The surface that this binder covered on thymidine kinase from Mycoplasmatota had a hydrophobic side and a charged side. The end of a helix, the loop after it and the N-terminal segment offered nonpolar and aromatic side chains, while nearby lysines and an arginine, mixed with glutamates, formed a mostly basic patch.

Target sequence: MRWKYDIGSLEVITGPMFAGKSNEIIRILNVNQIAGFKPLSFKPDFDTRWSVNHIVSRTGSKMETINLKDPKDIWNHIKKDTQVIAFDEVHFFDMSIVAEIQKLIEKKYKVIVSGLDMDYLGKPFEVVSQLCCLADKIKKLKAVCMNCHGVANMTYRKVDNNERNLLGDSEYEARCRNCHKLR

Starting design, a helical minibinder of 68 residues: GREEVYELLMQLREGADLEDVAKRIKKIMKEAGDDDSAESIAIRMLIVEFADDYDDDTAEELLKLLKQ

The two are predicted to dock like this:
Amino acid sequence: MRWKYDIGSLEVITGPMFAGKSNEIIRILNVNQIAGFKPLSFKPDFDTRWSVNHIVSRTGSKMETINLKDPKDIWNHIKKDTQVIAFDEVHFFDMSIVAEIQKLIEKKYKVIVSGLDMDYLGKPFEVVSQLCCLADKIKKLKAVCMNCHGVANMTYRKVDNNERNLLGDSEYEARCRNCHKLR
Amino acid sequence: GREEVYELLMQLREGADLEDVAKRIKKIMKEAGDDDSAESIAIRMLIVEFADDYDDDTAEELLKLLKQ
């Protein structure tokens, strides 16, 4: 069996808020570091005090990351020994990130992304939809519904705000499809 | 090469001794050359994908043994 580094690859880690996406991407990147690779990690630059240099999980796990505003700036950070490239919160990037990720795959990089599949209304994030079509592997994680305690696949917004990309934590909870309809 | 490593990883999944598999893979990796060589990179990526695909703590321990 020929290893996929000859053709590049894409893995997508997706699901609702509170499903453990950041913990999963950190776990994968740590295994790659043990194997002797040096992952290059990016996340969206929000130009706010929320911009941090790490991917941080709910369990407190951390990994260094680069705040990226323009997807084309990826290429300024790639080194000759770069084999593994990661993107956290990929759903917040402009759609041009999909084109840059496709170029990375064509250049035989191993690409790992994490992001929300759907917004708080249950509408797909187009970046993640497109990346799932390109992916060799998809992990669709689940959370616990905060209303019925069953399996949750939806992000529910508890506040009356209509912005698609409202940054927050306590403003949200995970819900199953049935409970997502409830107020 | 990497075909041998794949077969050894399948044996490990089926209950083969971890230390025996590690010794055999380490020999193959030594023959593959420097860490920067295409074959060394391919072998390490194969083990990483095995760990990811099968969610096996044994694969992480294997990688640690190979660094010794």

All structures and binding effects here were computed rather than measured, and they may be mistaken.

In the starting model, binder helix 3 laid Ile41, Arg44, Met45 and Val48 against target Phe37. Further along it, Glu49, Asp52 and Asp53 paired with basic target residues, while helix 4 gathered around target Ile34.

## Trial 1: positions 44, 49 and 64

The variant with Arg44 to Pro, Glu49 to Asn and Lys64 to Arg was predicted to bind worse than the starting design, which remained the current lead. It could not be placed reliably, so only the old contacts offered clues. Arg44 had hydrogen-bonded to the backbone of target Ala35, Glu49 had paired with target Lys110, and Lys64 had touched target Ile34. Proline may have distorted helix 3, and neutral asparagine cannot form a salt bridge.

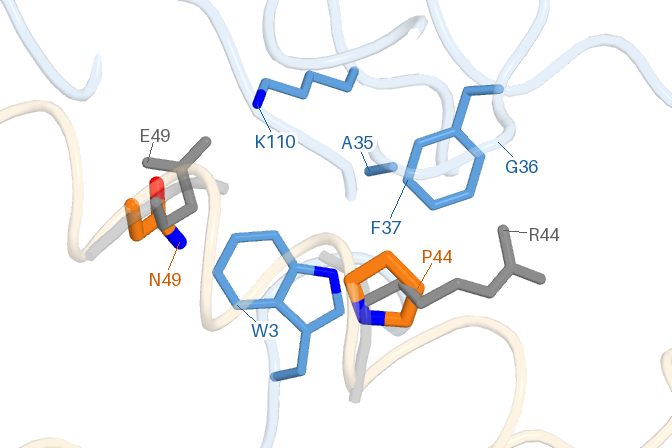
Glu49 to Asn and Arg44 to Pro laid onto the earlier pose, with old side chains gray, new ones orange, and target residues including Trp3, Ala35, Phe37 and Lys110 blue. Here and below, any dashes link polar atoms that lie close in one sampled model; the text goes by what most predictions agree on, which may be fewer bonds.

## Trial 2: positions 2 and 49

Arg2 to Leu with Glu49 to Gly disfavored predicted binding, and both were dropped. No dependable pose emerged. Binder Arg2 had only grazed the target's N-terminus, whereas Glu49 had engaged target Trp3 and Lys110. Glycine offers no side chain for those contacts and tends to destabilize helices, which may have contributed.

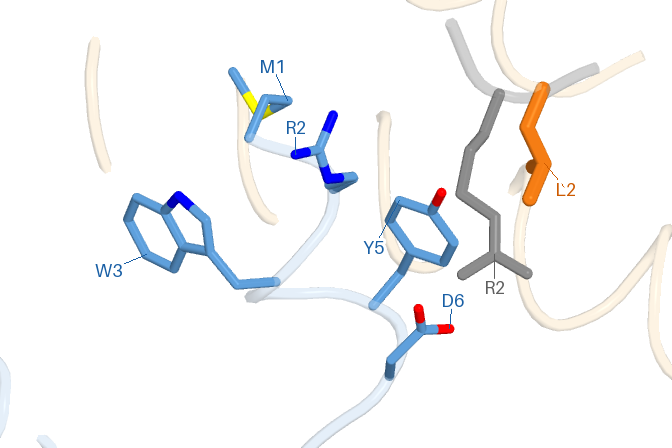
Binder Arg2 to Leu beside target Met1, Arg2, Trp3, Tyr5 and Asp6.

## Trial 3: positions 3 and 44

Glu3 to Leu with Arg44 to Trp impaired binding in the prediction and was not kept. Binder Glu3 had no steady partner, but Arg44 had rested on target Ala35 and Phe37. A rigid indole may have fitted that spot less well than flexible arginine, though the variant's placement was too uncertain to tell.

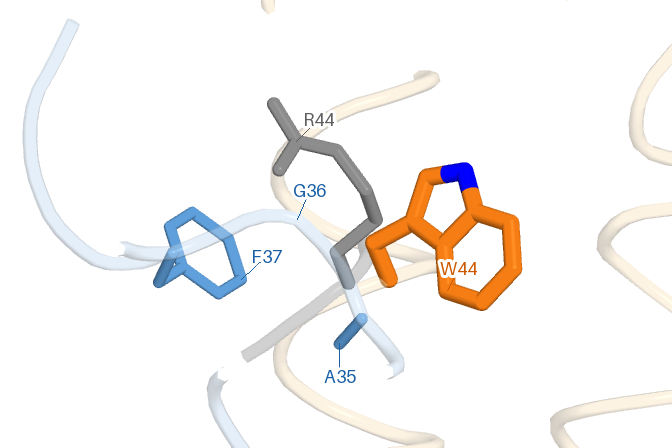
Arg44 to Trp beside target Ala35, Gly36 and Phe37.

## Trial 4: positions 52 and 67

Compared with the current lead, the variant with Asp52 to Pro and Lys67 to Ile ranked lower for predicted binding and was set aside. Asp52 had formed salt bridges with target Arg27, Lys137 and Lys139, and Lys67 had leaned on target Ile34. The new pose was unresolved, but proline removed a charge facing the basic patch and probably strained helix 3.

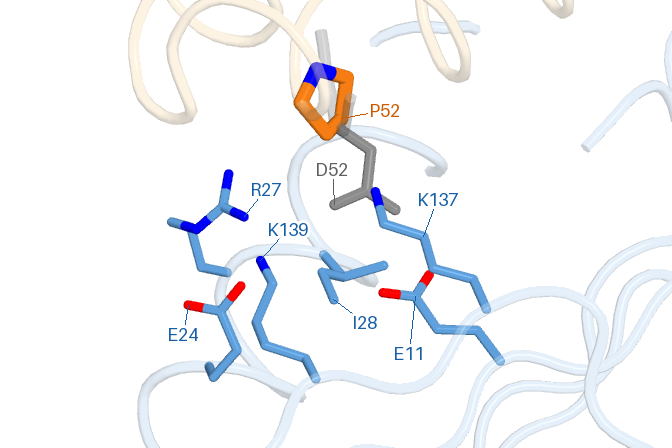
Asp52 to Pro among target Glu11, Glu24, Arg27, Lys137 and Lys139.

## Trial 5: positions 2 and 64

Introducing Arg2 to Met and Lys64 to Glu brought a decline in computed binding, so the starting design stayed. Binder Arg2 had been marginal to the interface, and Lys64 had lain against target Ile34. With no trustworthy pose for the variant, these contacts did not explain the loss.

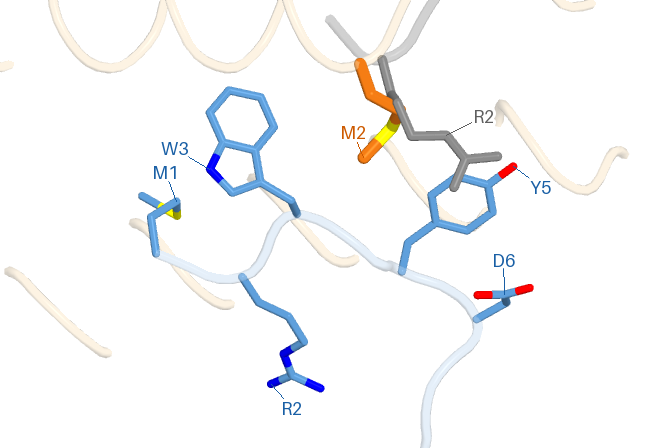
Binder Arg2 to Met near target Met1, Arg2, Trp3, Tyr5 and Asp6.

## Trial 6: positions 10, 53 and 56

With Met10 to Glu, Asp53 to Glu and Asp56 to Glu present, the binder's hold was predicted to tighten greatly, and this variant became the current lead. Asp56, in helix 4, had lacked a steady contact, but Glu56 lay against target Arg27 and Val31 and formed a salt bridge with the arginine. Its extra methylene plausibly supplied the reach.

Position 53 kept its pairing with target Lys137, and position 10 stayed off the interface. Elsewhere, binder Lys67 gained a hydrogen bond to the backbone of target Ile34 as Lys64 left that residue, and binder Glu3 and Ile41 reached target Trp3 and Gln83, respectively. The gain could not be assigned to any one change.

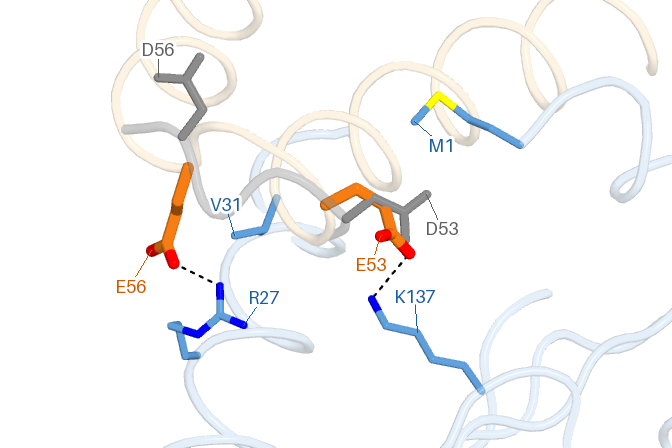
Asp56 to Glu and Asp53 to Glu with target Arg27, Val31 and Lys137.

## Trial 7: positions 40 and 60

The variant with Ser40 to Asn and Glu60 to Val was predicted to bind far better and took over as the current lead. Neither residue at position 40 had a steady target contact. Glu60 had touched target Val31 and Ile34, while Val60 touched only Ile34. Replacing a carboxylate with a nonpolar group may have lowered the cost of shedding water beside that isoleucine, although the change was not tested alone. Target Trp3 also traded binder Arg2 and Glu3 for Leu46.

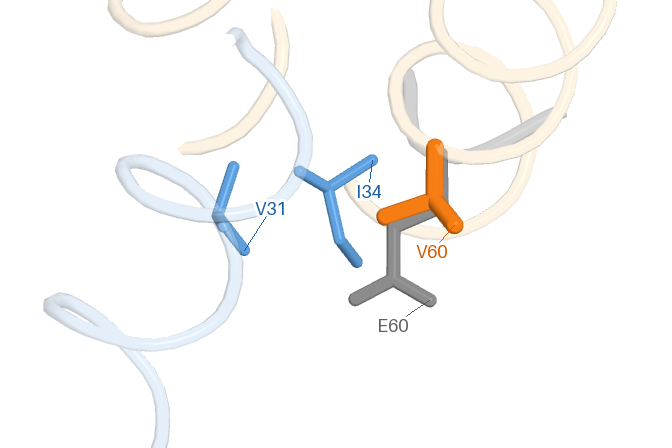
Glu60 to Val beside target Val31 and Ile34.

## Trial 8: positions 53, 56 and 60

Glu53 to Asp, Glu56 to Asp and Val60 to Glu, all within the binding region, strongly disfavored predicted binding and were discarded. The salt bridges to target Lys137 and Arg27 survived, and binder Asp52 regained one with Arg27 while nearing the like charge of target Glu24. Position 56 lost target Val31, which binder Ala51 and Glu60 now touched, and a charge returned beside target Ile34.

Because this variant retained Glu10 and Asn40, those two were not enough to sustain the current lead's advantage. The three interface positions mattered as a group, apparently for more than ion pairing.

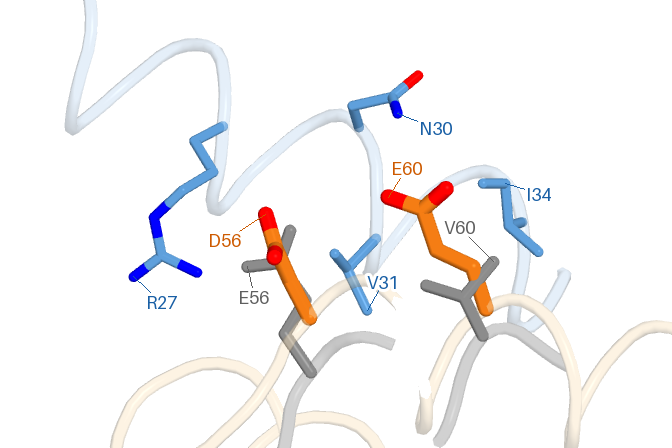
Glu56 to Asp and Val60 to Glu with target Arg27, Asn30, Val31 and Ile34.

## Trial 9: positions 2, 46 and 52

Arg2 to Ala, Leu46 to Phe and Asp52 to Ala together impaired modelled binding and were not retained. Ala52 merely brushed target Lys137, where aspartate had paired with Lys137 and Lys139. Position 46 moved from target Trp3 to Met1, and position 2 lost its faint contacts. These losses may have outweighed any relief from removing an acid near target Glu11.

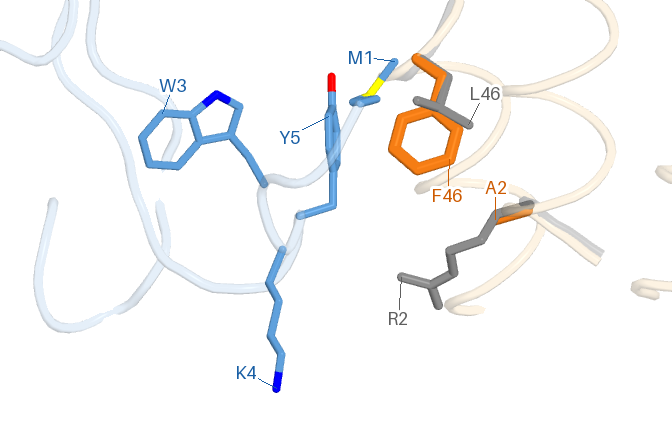
Binder Leu46 to Phe and Arg2 to Ala near target Met1, Trp3, Lys4 and Tyr5.

## Trial 10: positions 6, 52 and 63

Against the current lead, the variant with Tyr6 to Phe, Asp52 to Tyr and Leu63 to His ranked far lower for predicted binding and was dropped. It had no reliable pose. Tyr6 had scarcely reached target Met1, so the likelier causes were a bulky, neutral tyrosine facing the target's lysines and a polar histidine where leucine had covered target Ile34 and Ala35.

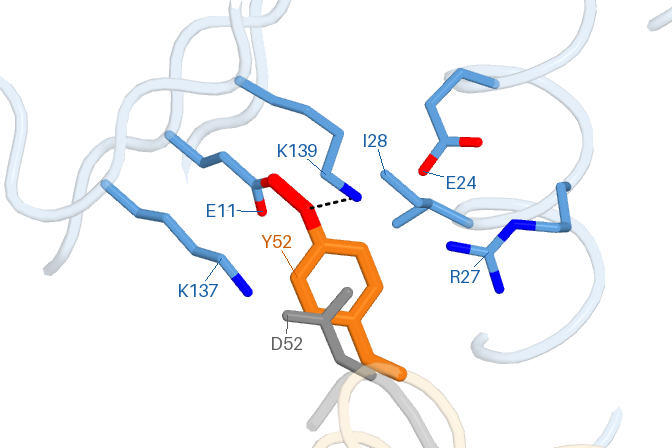
Asp52 to Tyr among target Glu11, Glu24, Arg27, Lys137 and Lys139.

## Trial 11: positions 45 and 49

Introducing Met45 to Trp and Glu49 to Ser gave a steep decline in predicted binding, and neither was kept. Trp45 preserved methionine's contacts with target Phe37 and Lys110 and added Tyr5 and Val84, while Ser49 still touched target Trp3. However, binder Ile41 lost target Phe37, and Glu53 lost its salt bridge to target Lys137. The larger ring may have gained local contact by shifting the rest of helix 3.

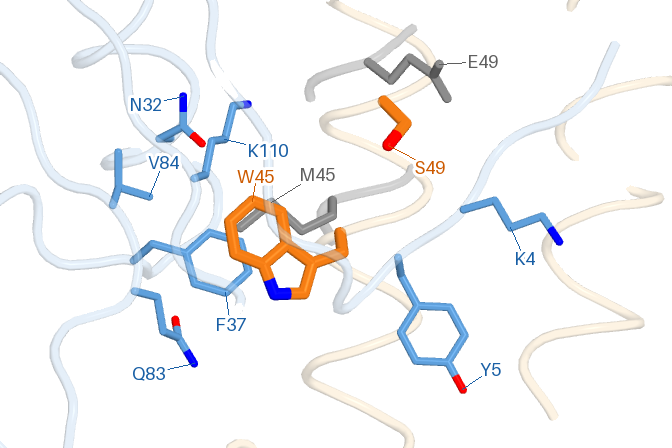
Met45 to Trp and Glu49 to Ser with target Tyr5, Phe37, Val84 and Lys110.

## Trial 12: positions 48 and 60

With Val48 to Tyr and Val60 to Ser in place, the binder's hold was expected to loosen sharply, so the current lead stood. Val48 had sat against target Val31 and Asn32, and Val60 against target Ile34. The variant could not be positioned with confidence, but tyrosine may have crowded the target helix, and serine offered little nonpolar surface.

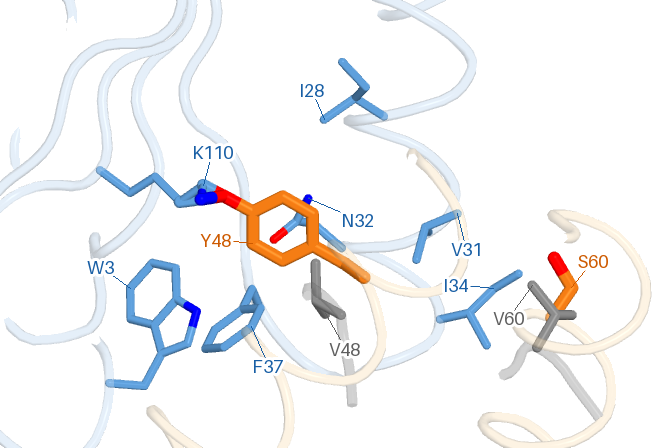
Val48 to Tyr and Val60 to Ser with target Val31, Asn32, Ile34 and Phe37.

## Trial 13: positions 44, 46 and 49

Arg44 to Ile, Leu46 to Trp and Glu49 to Phe severely impaired computed binding and were set aside. Ile44 still met target Ala35 and Phe37 but lacked arginine's hydrogen bond to the backbone. Trp46 stayed on target Trp3, position 49 shifted from Trp3 to target Lys4, and binder Val48 lost target Asn32. Added hydrophobic bulk seemingly failed to compensate for the polar groups removed.

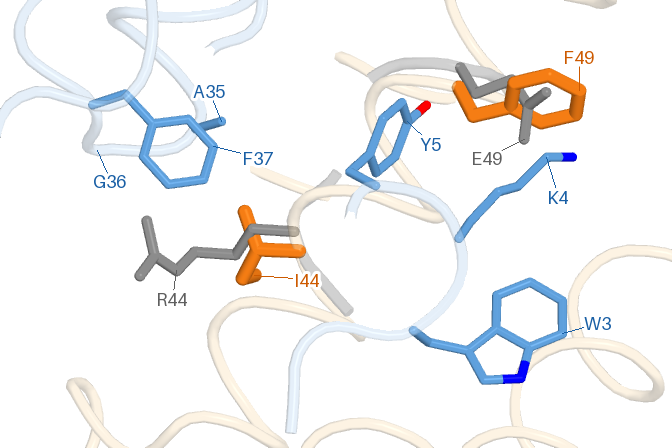
Arg44 to Ile and Glu49 to Phe near target Trp3, Lys4, Ala35 and Phe37.

## Trial 14: positions 14 and 57

The variant with Glu14 to Asn and Asp57 to Glu was predicted to bind about as well as the current lead, which it did not replace. Neither position, in helices 1 and 4 respectively, held a steady target contact before or after, consistent with the neutral result.

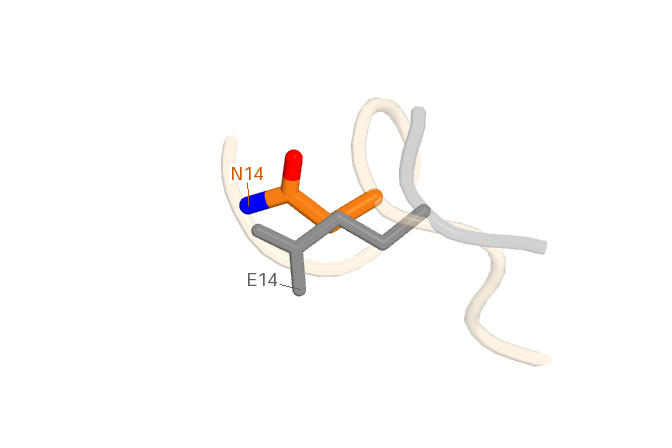
Glu14 to Asn, with no target residue near enough to be drawn.

## Trial 15: positions 49 and 56

Glu49 to Asn and Glu56 to Asp, both at the interface, heavily disfavored predicted binding and were not adopted. Position 49 exchanged contact with target Trp3 for a hydrogen bond to target Lys110. Asp56 kept the salt bridge to target Arg27 but lost Val31, as in trial 8. Both changes shortened a side chain, suggesting that glutamate's carbon stem was useful, though their effects were not separated.

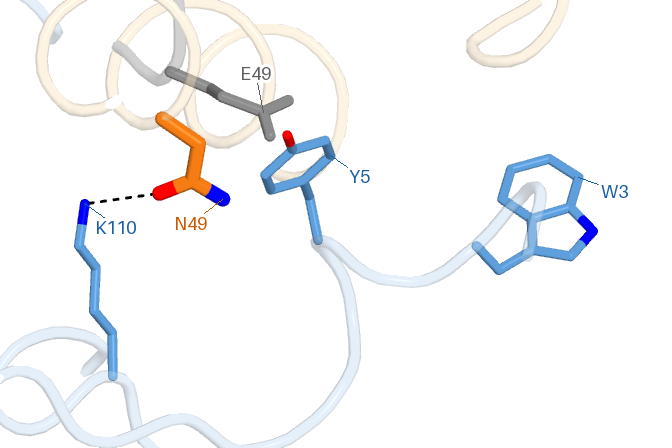
Glu49 to Asn with target Trp3, Tyr5 and Lys110.

## What this target wants from a binder

The best design came from trial 7 and carried Met10 to Glu, Ser40 to Asn, Asp53 to Glu, Asp56 to Glu and Glu60 to Val. It had a confidently modelled interface and was predicted to bind far better than the start.

Final sequence: GREEVYELLEQLREGADLEDVAKRIKKIMKEAGDDDSAENIAIRMLIVEFADEYDEDTAVELLKLLKQ

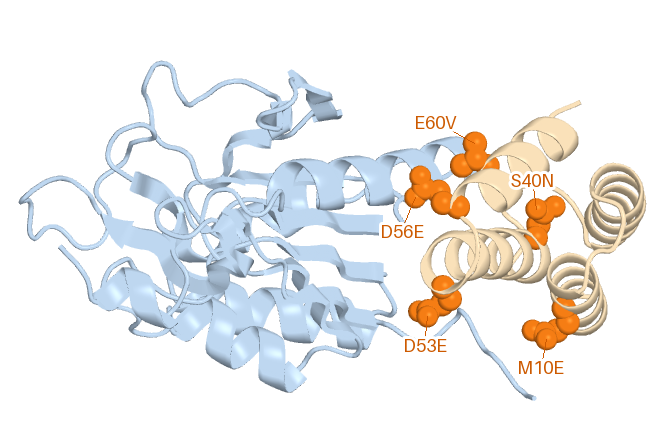
The final complex, with the target pale blue, the binder pale orange and side chains that differ from the start as orange spheres.

The predictions favored an interface carried by binder helices 3 and 4. On the charged side, they favored acids: Asp52 facing target Lys137 and Lys139, Glu53 facing Lys137, and Glu56, long enough to reach both target Arg27 and Val31. On the hydrophobic side, they favored aliphatic residues and methionine: Ile41 and Met45 on target Phe37, Leu46 on target Trp3, Val48 on target Val31, and Val60 and Leu63 on target Ile34. Binder Arg44 and Lys67 added hydrogen bonds to the backbone at the end of the target helix, and Glu49 lay along target Trp3.

Every variant that replaced binder Arg44, Glu49 or Asp52 fared worse, as did every one that put proline, glycine or an aromatic ring into helix 3. The predictions also argued against shortening Glu56 or making position 60 polar. Since changes always came in groups, each of these preferences remained an inference.